Engineer: A methionine lies exposed on a helix of our target, a carrier domain-containing protein from Acetobacteraceae, with acidic residues a turn away.

The target sequence is: MSETVESVSALIIQKLLANPKVPRDIDGNCKIMDDLAFDSLAVMNFVMEVEDDMDVSVPLDKLADIRTINDLAACVVDLKNKG

The starting minibinder is: SPEEEAEREEFLEHLAVLGRVLLRQVGRYTAEEALERGKKLLAVMTGIPYEELLAKFKDELKAFIKKLEKEFEAEKKAKKAAKAKASKKGKKNN

Predicted complex (target, then binder):
């Protein structure tokens, strides 16, 4: 079964919603820092958690491009397809 | 001062996270390449230009760089050993 941006975004959202501090009405268009109030440390820790769960490694050059949940999901899908 | 010590502790937290991020890049970058990119990432994470961080936290950065270089080589060796074992058997995590 191929993973899609939508399916990976849903998994990322479920992981975020396990944190009671995260707003309940988030979707893939949410900006991780702006809409979820993550500081840069929280973003990096969360990205590492997603990397571990999805068994991927996000290149440093792509980290600056990740702004929304969908951005992270698209990155994961791309890395999984190359893997 | 208490204010300066708080800033130093916050910076050390940023370095700890950066170190973990950079160590995941073993196999994609050399230590030198990862550190060069890490300077940019550190500036983004802190909101402070790298040269200002260097002026303010020189000793902390020097210690971080030295520690990272050692850890990068250790992780490279560990990945090389694990890859050799995995090529003869399944993944180490069953």
């Amino acid at each position: 079964m191929s993973e899609t941006v939508e399916s990976v975004s849903a998994l990322i959202i479920q992981k975020l919603l396990a944190n009671p501090k995260v707003p309940r009405d988030i979707d893939g268009n949410c900006k991780i820092m702006d809409d979820l109030a993550f500081d840069s440390l929280a973003v990096m820790n969360f990205v590492m958690e997603v990397e571990d769960d999805m068994d991927v490694s996000v290149p440093l050059d792509k980290l600056a491009d990740i702004r929304t949940i969908n951005d992270l999901a698209a990155c994961v899908v791309d890395l999984k397809n190359k893997g | 001062s208490p204010e300066e010590e708080a800033e130093r502790e916050e910076f050390l937290e940023h370095l700890a996270v950066l170190g973990r991020v950079l160590l995941r890049q073993v196999g994609r970058y050399t230590a030198e390449e990862a550190l060069e990119r890490g300077k940019k990432l550190l500036a983004v994470m802190t909101g402070i230009p790298y040269e200002e961080l260097l002026a303010k936290f020189k000793d902390e950065l020097k210690a971080f760089i030295k520690k990272l270089e050692k850890e990068f080589e250790a992780e490279k060796k560990a990945k090389k050993a694990a890859k050799a074992k995995a090529s003869k058997k399944g993944k180490k995590n069953n």

How do they meet?

Analyst: That methionine is target M48. Binder helix 1 lays R20, V21 and R24 against it, and R24 forms salt bridges with target E51 and D52. The same helix runs from target L41 and M44 to the target's S57–P59 loop and L60. Binder helix 2 adds contacts through R37, L41 and M45. All structures and outcomes here are computed, and no experiment supports them.

Engineer: What does V21L do?

Analyst: The modelled interaction gets stronger, and this design becomes the parent, the base for further mutations. Leucine rests on target M44 and M48 as valine does, while binder V17 loses touch with target M44. The longer side chain probably fills the space by the methionines more fully.

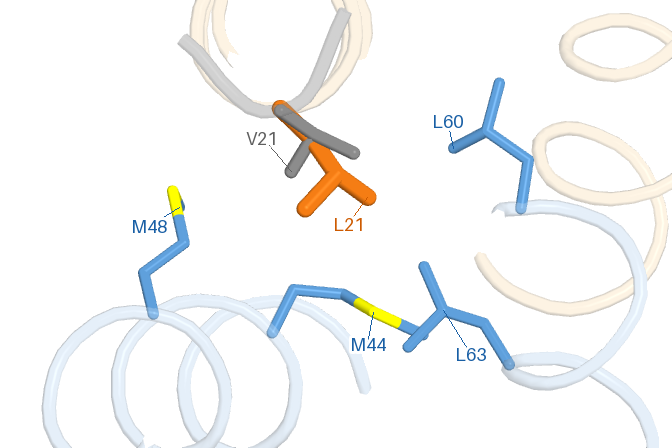
V21L beside target M44, M48, L60 and L63, with the old side chain gray, the new one orange and target residues blue. Dashes in these pictures mark polar contacts in a single prediction; a bond that most other predictions lack is treated as absent in the text.

Engineer: And L22M+L61I?

Analyst: It is predicted to bind better, so both mutations are kept. Binder M22 takes over leucine's contact with target L60, while binder position 61, in helix 4, has no lasting target contact either way. Flexible methionine may fit that surface more closely, but neither mutation can be credited alone.

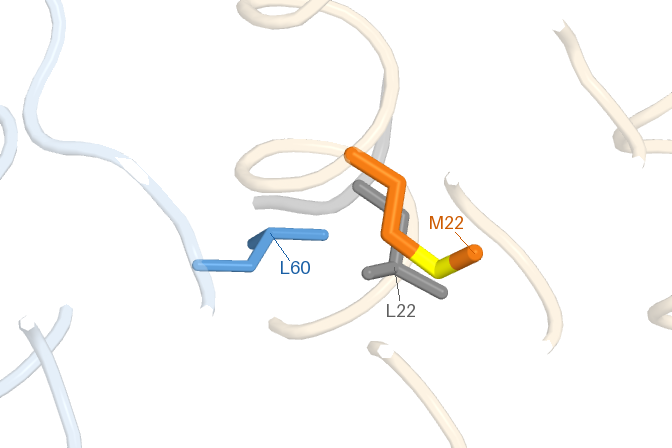
L22M next to target L60.

Engineer: How does L21E+Y29R fare?

Analyst: It is computed to be highly unfavorable, and no reliable complex emerges. In the parent, binder L21 touches target M44, M48 and now L63, and Y29, in the loop after helix 1, leans on target L60. Both mutations put charge against nonpolar surface, so either could be responsible.

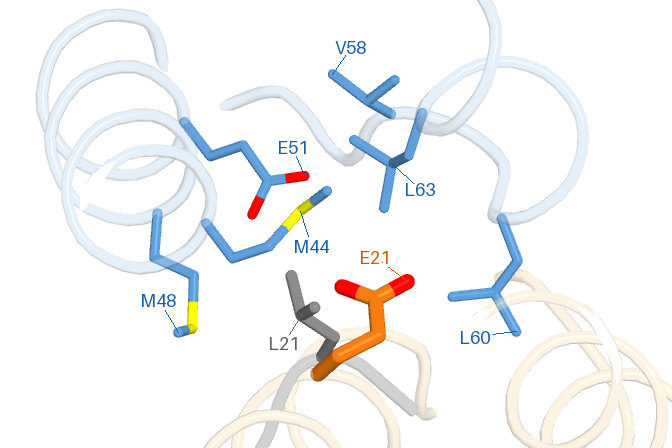
L21E overlaid on the parent's pose, among target M44, M48, L60 and L63.

Engineer: What about Q25N?

Analyst: The modelled interaction strengthens, making this the new parent. Asparagine keeps glutamine's hydrogen bond to the target V58 backbone and its contact with target L60, though not the bond to target S57 in this model. Binder Y29 gains a hydrogen bond to the target L60 backbone, and binder R20 loses its bond to target N45. The shorter amide may let the target loop sit closer.

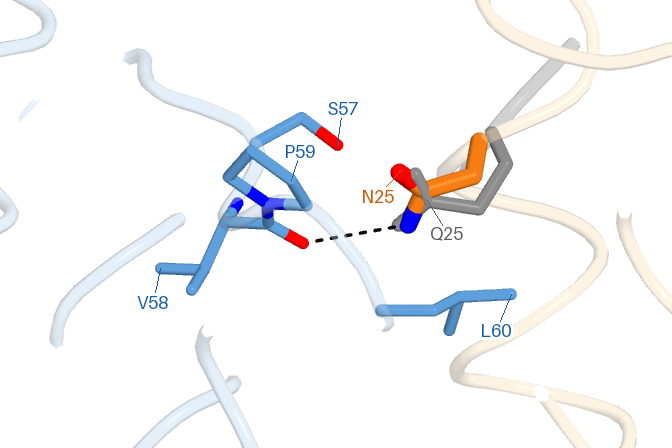
Q25N alongside target S57, V58, P59 and L60.

Engineer: What comes of E13D+R24G?

Analyst: Predicted binding is far worse. Glycine retains the backbone hydrogen bond to target S57 but gives up arginine's packing on target M48 and salt bridges with E51 and D52. The shorter binder D13 only grazes target L41, and binder R28 and Y29 lose hydrogen bonds too. I suspect the missing arginine, though it is not changed alone.

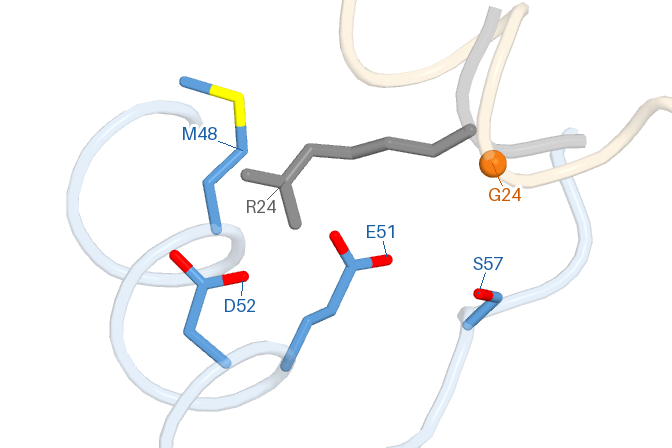
R24G with target M48, E51, D52 and S57.

Engineer: And M22L+N25M?

Analyst: The modelled interaction gets much weaker, leaving the binder's placement uncertain. Binder position 22, against target L60, merely returns to leucine. Methionine at 25 is longer than asparagine and lacks its amide for bonding to the target V58 backbone, which plausibly contributes.

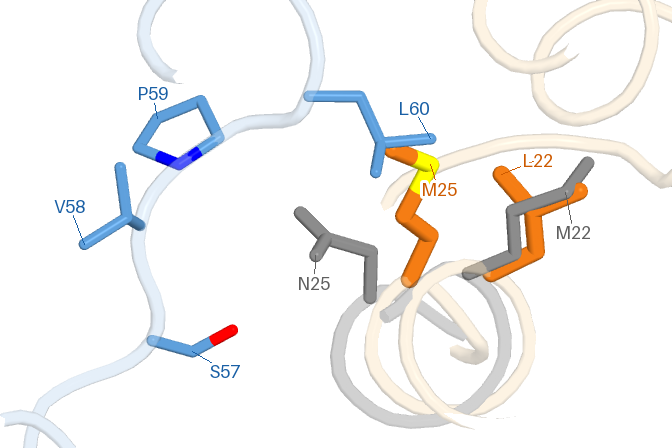
N25M and M22L overlaid on the parent's pose, near target S57, V58, P59 and L60.

Engineer: What happens with M22R+R24V?

Analyst: It is predicted to bind far worse, with no trustworthy arrangement of the chains. Arginine at 22 brings charge to where methionine meets target L60. Valine at 24 is short and neutral, unable to pair with target E51 and D52. Either mismatch could matter.

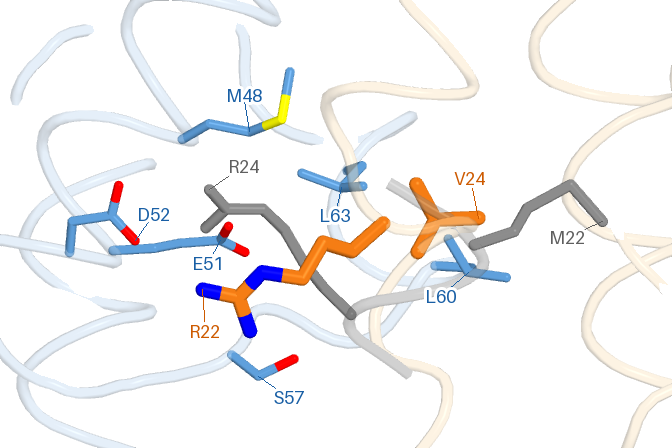
R24V and M22R overlaid on the parent's pose, with target M48, E51, D52 and L60.

Engineer: How about R24Q+M45W?

Analyst: That pair is computed to be very unfavorable, and its docking is unresolved. Glutamine removes the charge facing target E51 and D52. Binder M45, in helix 2, normally lies against target M44 and makes a backbone hydrogen bond to target S40; a rigid tryptophan may be too bulky there.

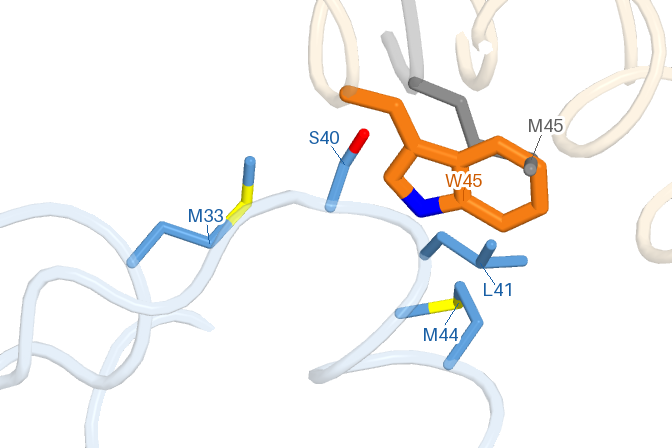
M45W near target M33, S40, L41 and M44.

Engineer: What does G27E+A31K give?

Analyst: It is predicted to bind better, and both mutations carry forward. Neither position, 27 in helix 1 or 31 in helix 2, steadily touches the target before or after, and binder R37 loses its salt bridge with target D61. The contacts don't explain the gain. Replacing glycine might steady the helix, but that is conjecture.

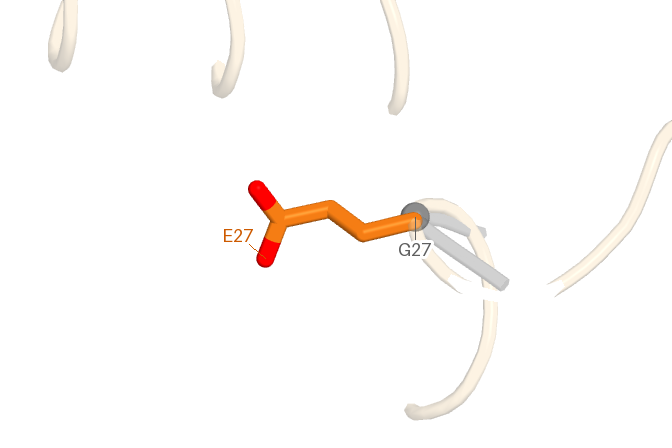
G27E, with no target residue near enough to draw.

Engineer: And L21E by itself?

Analyst: The modelled interaction becomes far weaker, with no dependable pose. Leucine's neighbors, target M44, M48 and L63, are all nonpolar, so a carboxylate there would presumably shed water without finding a partner. This mutation is enough to do the damage without Y29R.

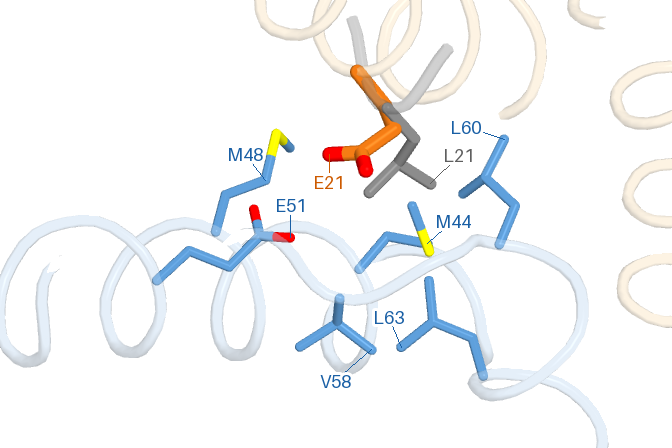
L21E among target M44, M48, L60 and L63.

Engineer: What about H14Y+E69V?

Analyst: Predicted binding is essentially unchanged, so the parent stays. Tyrosine in helix 1 sits on target L41 as histidine does, suggesting that either ring serves. Binder position 69, in helix 4, makes no consistent target contact with either side chain.

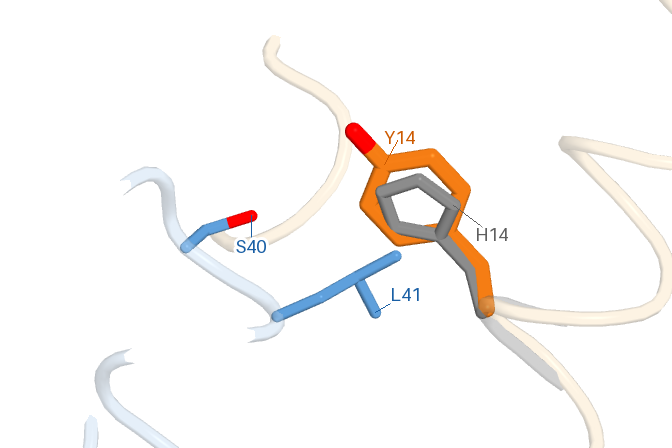
H14Y beside target S40 and L41.

Engineer: How does L21Y+R37P turn out?

Analyst: It is computed to be strongly unfavorable. Tyrosine keeps leucine's partners, reaches target L60, and hydrogen-bonds to target E51 and the V58 backbone. However, binder N25 loses its bond to that backbone, R24 its bond to target S57, and R20 its contact with target M48. Proline at 37 still touches target L60 and adds D61, but may distort helix 2. The new contacts seem to displace more useful ones.

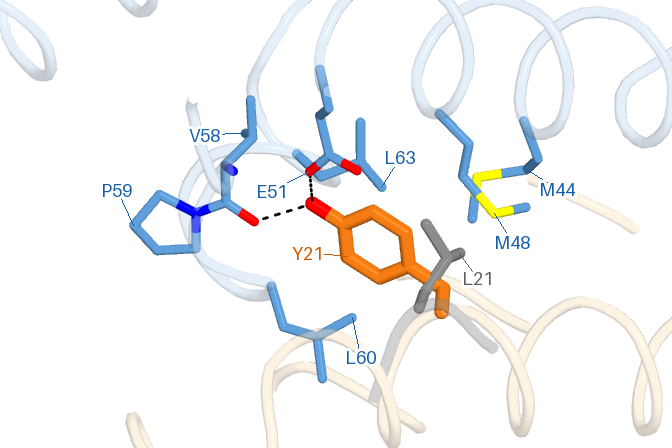
L21Y with target M44, M48, E51, V58, L60 and L63.

Engineer: And L21Y alone?

Analyst: It is predicted to bind worse, though less severely than the pair. The ring adds contacts with target V47 and E51 and hydrogen-bonds to the backbone of target M44 and M48, while binder M22 comes off target L60. Tyrosine may be large enough to prop the surfaces apart.

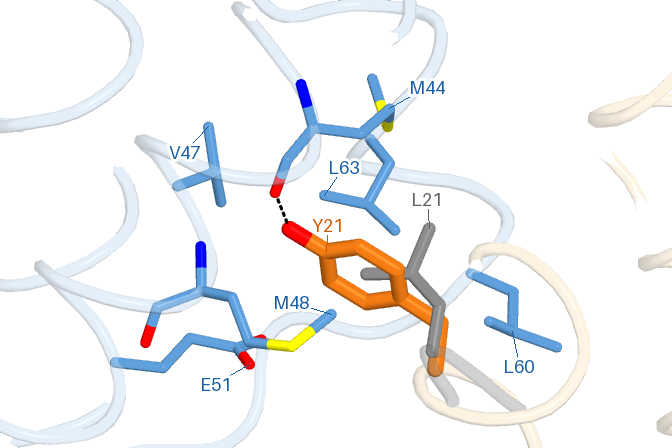
L21Y amid target M44, V47, M48, E51, L60 and L63.

Engineer: What follows from R28W+Y29L?

Analyst: The modelled interaction weakens greatly, and the pose is in doubt. In the parent, binder R28 bonds to the target S57 backbone and lies along target P59, while binder Y29 covers target L60 and bonds to its backbone and to target D61. The replacements offer hydrophobic surface but probably cannot reproduce those hydrogen bonds.

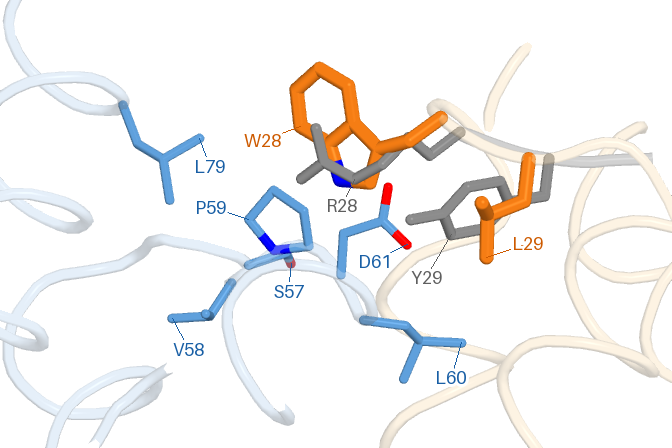
R28W and Y29L by target S57, P59, L60 and D61.

Engineer: What does R20P do?

Analyst: It is predicted to bind much worse, with no convincing complex. The arginine resting on target M48 is gone, and proline lacks the backbone NH that a helix needs. It likely bends helix 1 right beside binder L21.

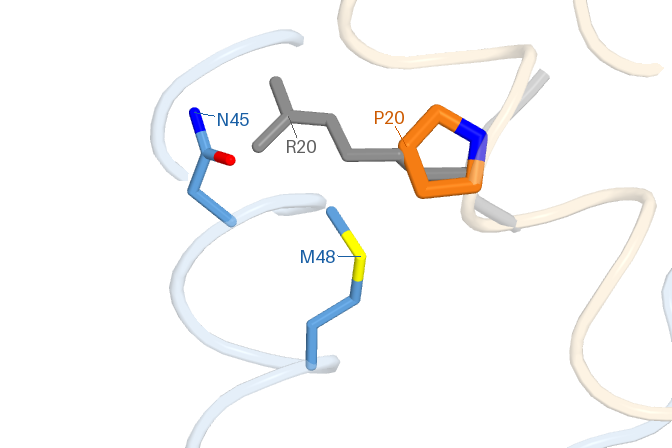
R20P overlaid on the parent's pose, next to target N45 and M48.

Engineer: And H14L?

Analyst: The modelled interaction gets weaker. Histidine lies against target L41, whereas leucine hardly reaches it, although binder M45 picks up packing with target S40. Since tyrosine is tolerated in the H14Y+E69V design, a flat ring may matter more here than hydrophobicity.

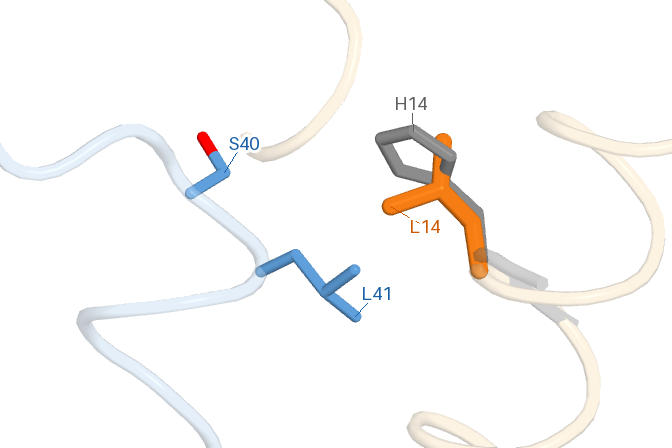
H14L near target S40 and L41.

Engineer: How about E13R+R28A?

Analyst: This is computed to be unfavorable. Arginine at 13 only brushes target L41, where glutamate packs, and alanine at 28 drops the hydrogen bond to target S57 and the contact with P59. Binder R37 regains its salt bridge to target D61, apparently too little to offset losses at both ends of the helix 1 interface.

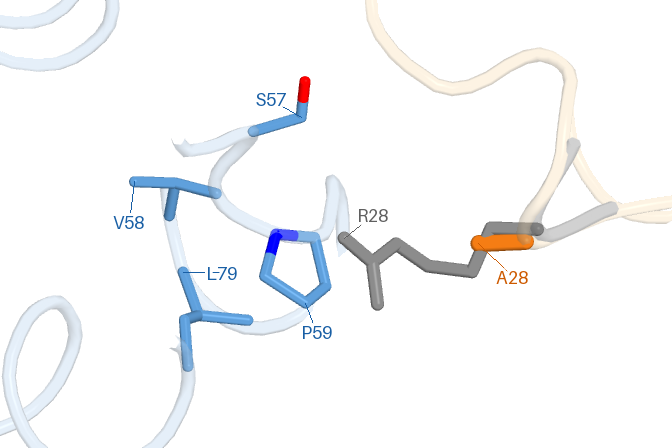
R28A with target S57, V58, P59 and L79.

Engineer: What happens with L21I+R24A?

Analyst: Predicted binding is much worse, and the binder cannot be placed with confidence. Alanine is unable to cover target M48 or pair with E51 and D52 as arginine does. Isoleucine stays nonpolar but branches nearer the backbone, and may fit the target methionines differently. Their effects can't be separated.

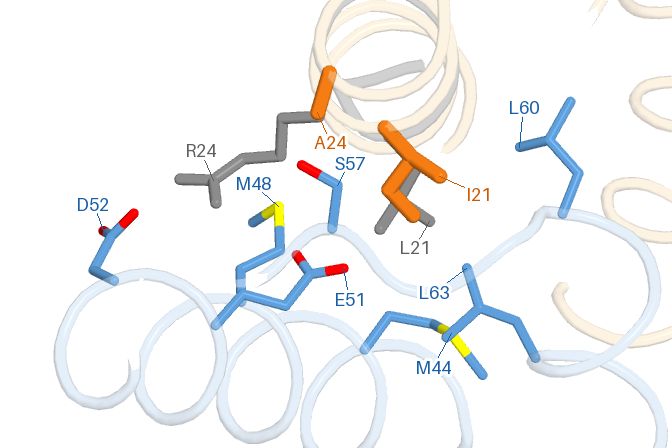
L21I and R24A beside target M44, M48, E51 and D52.

Engineer: And N25F?

Analyst: The modelled interaction gets far weaker, without a credible pose. In the parent, binder N25 hydrogen-bonds to target S57 and the V58 backbone while touching target L60. Phenylalanine cannot supply those side-chain bonds and needs more room. Along with the glutamine and methionine designs, this suggests a tight, polar site.

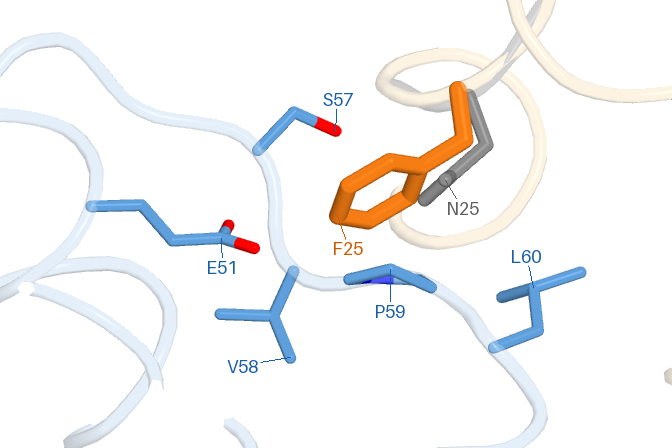
N25F overlaid on the parent's pose, near target E51, S57, V58, P59 and L60.

Engineer: Which design comes out best overall?

Analyst: The one carrying V21L+L22M+Q25N+G27E+A31K+L61I. It is predicted to bind far better than the start, with a confidently modelled interface.

Its sequence is: SPEEEAEREEFLEHLAVLGRLMLRNVERYTKEEALERGKKLLAVMTGIPYEELLAKFKDEIKAFIKKLEKEFEAEKKAKKAAKAKASKKGKKNN

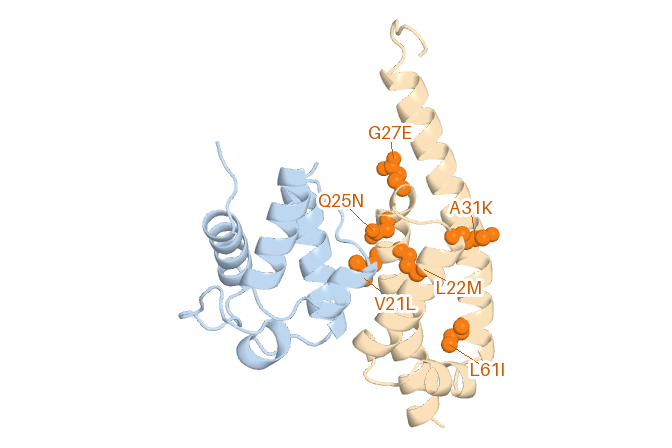
The whole final complex, with the target pale blue, the binder pale orange and side chains that differ from the start as orange spheres.

Engineer: So what does this target want from a binder?

Analyst: The predictions favor an unbroken helix with a nonpolar center and polar contacts beside it. At binder position 21, leucine suits target M44, M48 and L63 better than smaller valine, larger tyrosine or charged glutamate. At 25, they favor asparagine, a short amide that bonds to the target loop. Single mutations support both preferences, and suggest keeping a ring at 14 against target L41.

Evidence from paired mutations is less direct. It favors binder R24 reaching across target M48 to E51 and D52, binder M22 on target L60, and binder R28 and Y29 bonding along target S57 to D61. In helix 2, binder M45 covers target M44, while binder L41 and V44, neither of them varied, meet the target's L63–A64 patch.

The changes to avoid, by these predictions, are proline in the contacting helices, charge against the nonpolar patch, bulk at 21 or 25, and removal of R24 or R28. Added contacts are not favored when they come at the expense of the surrounding fit.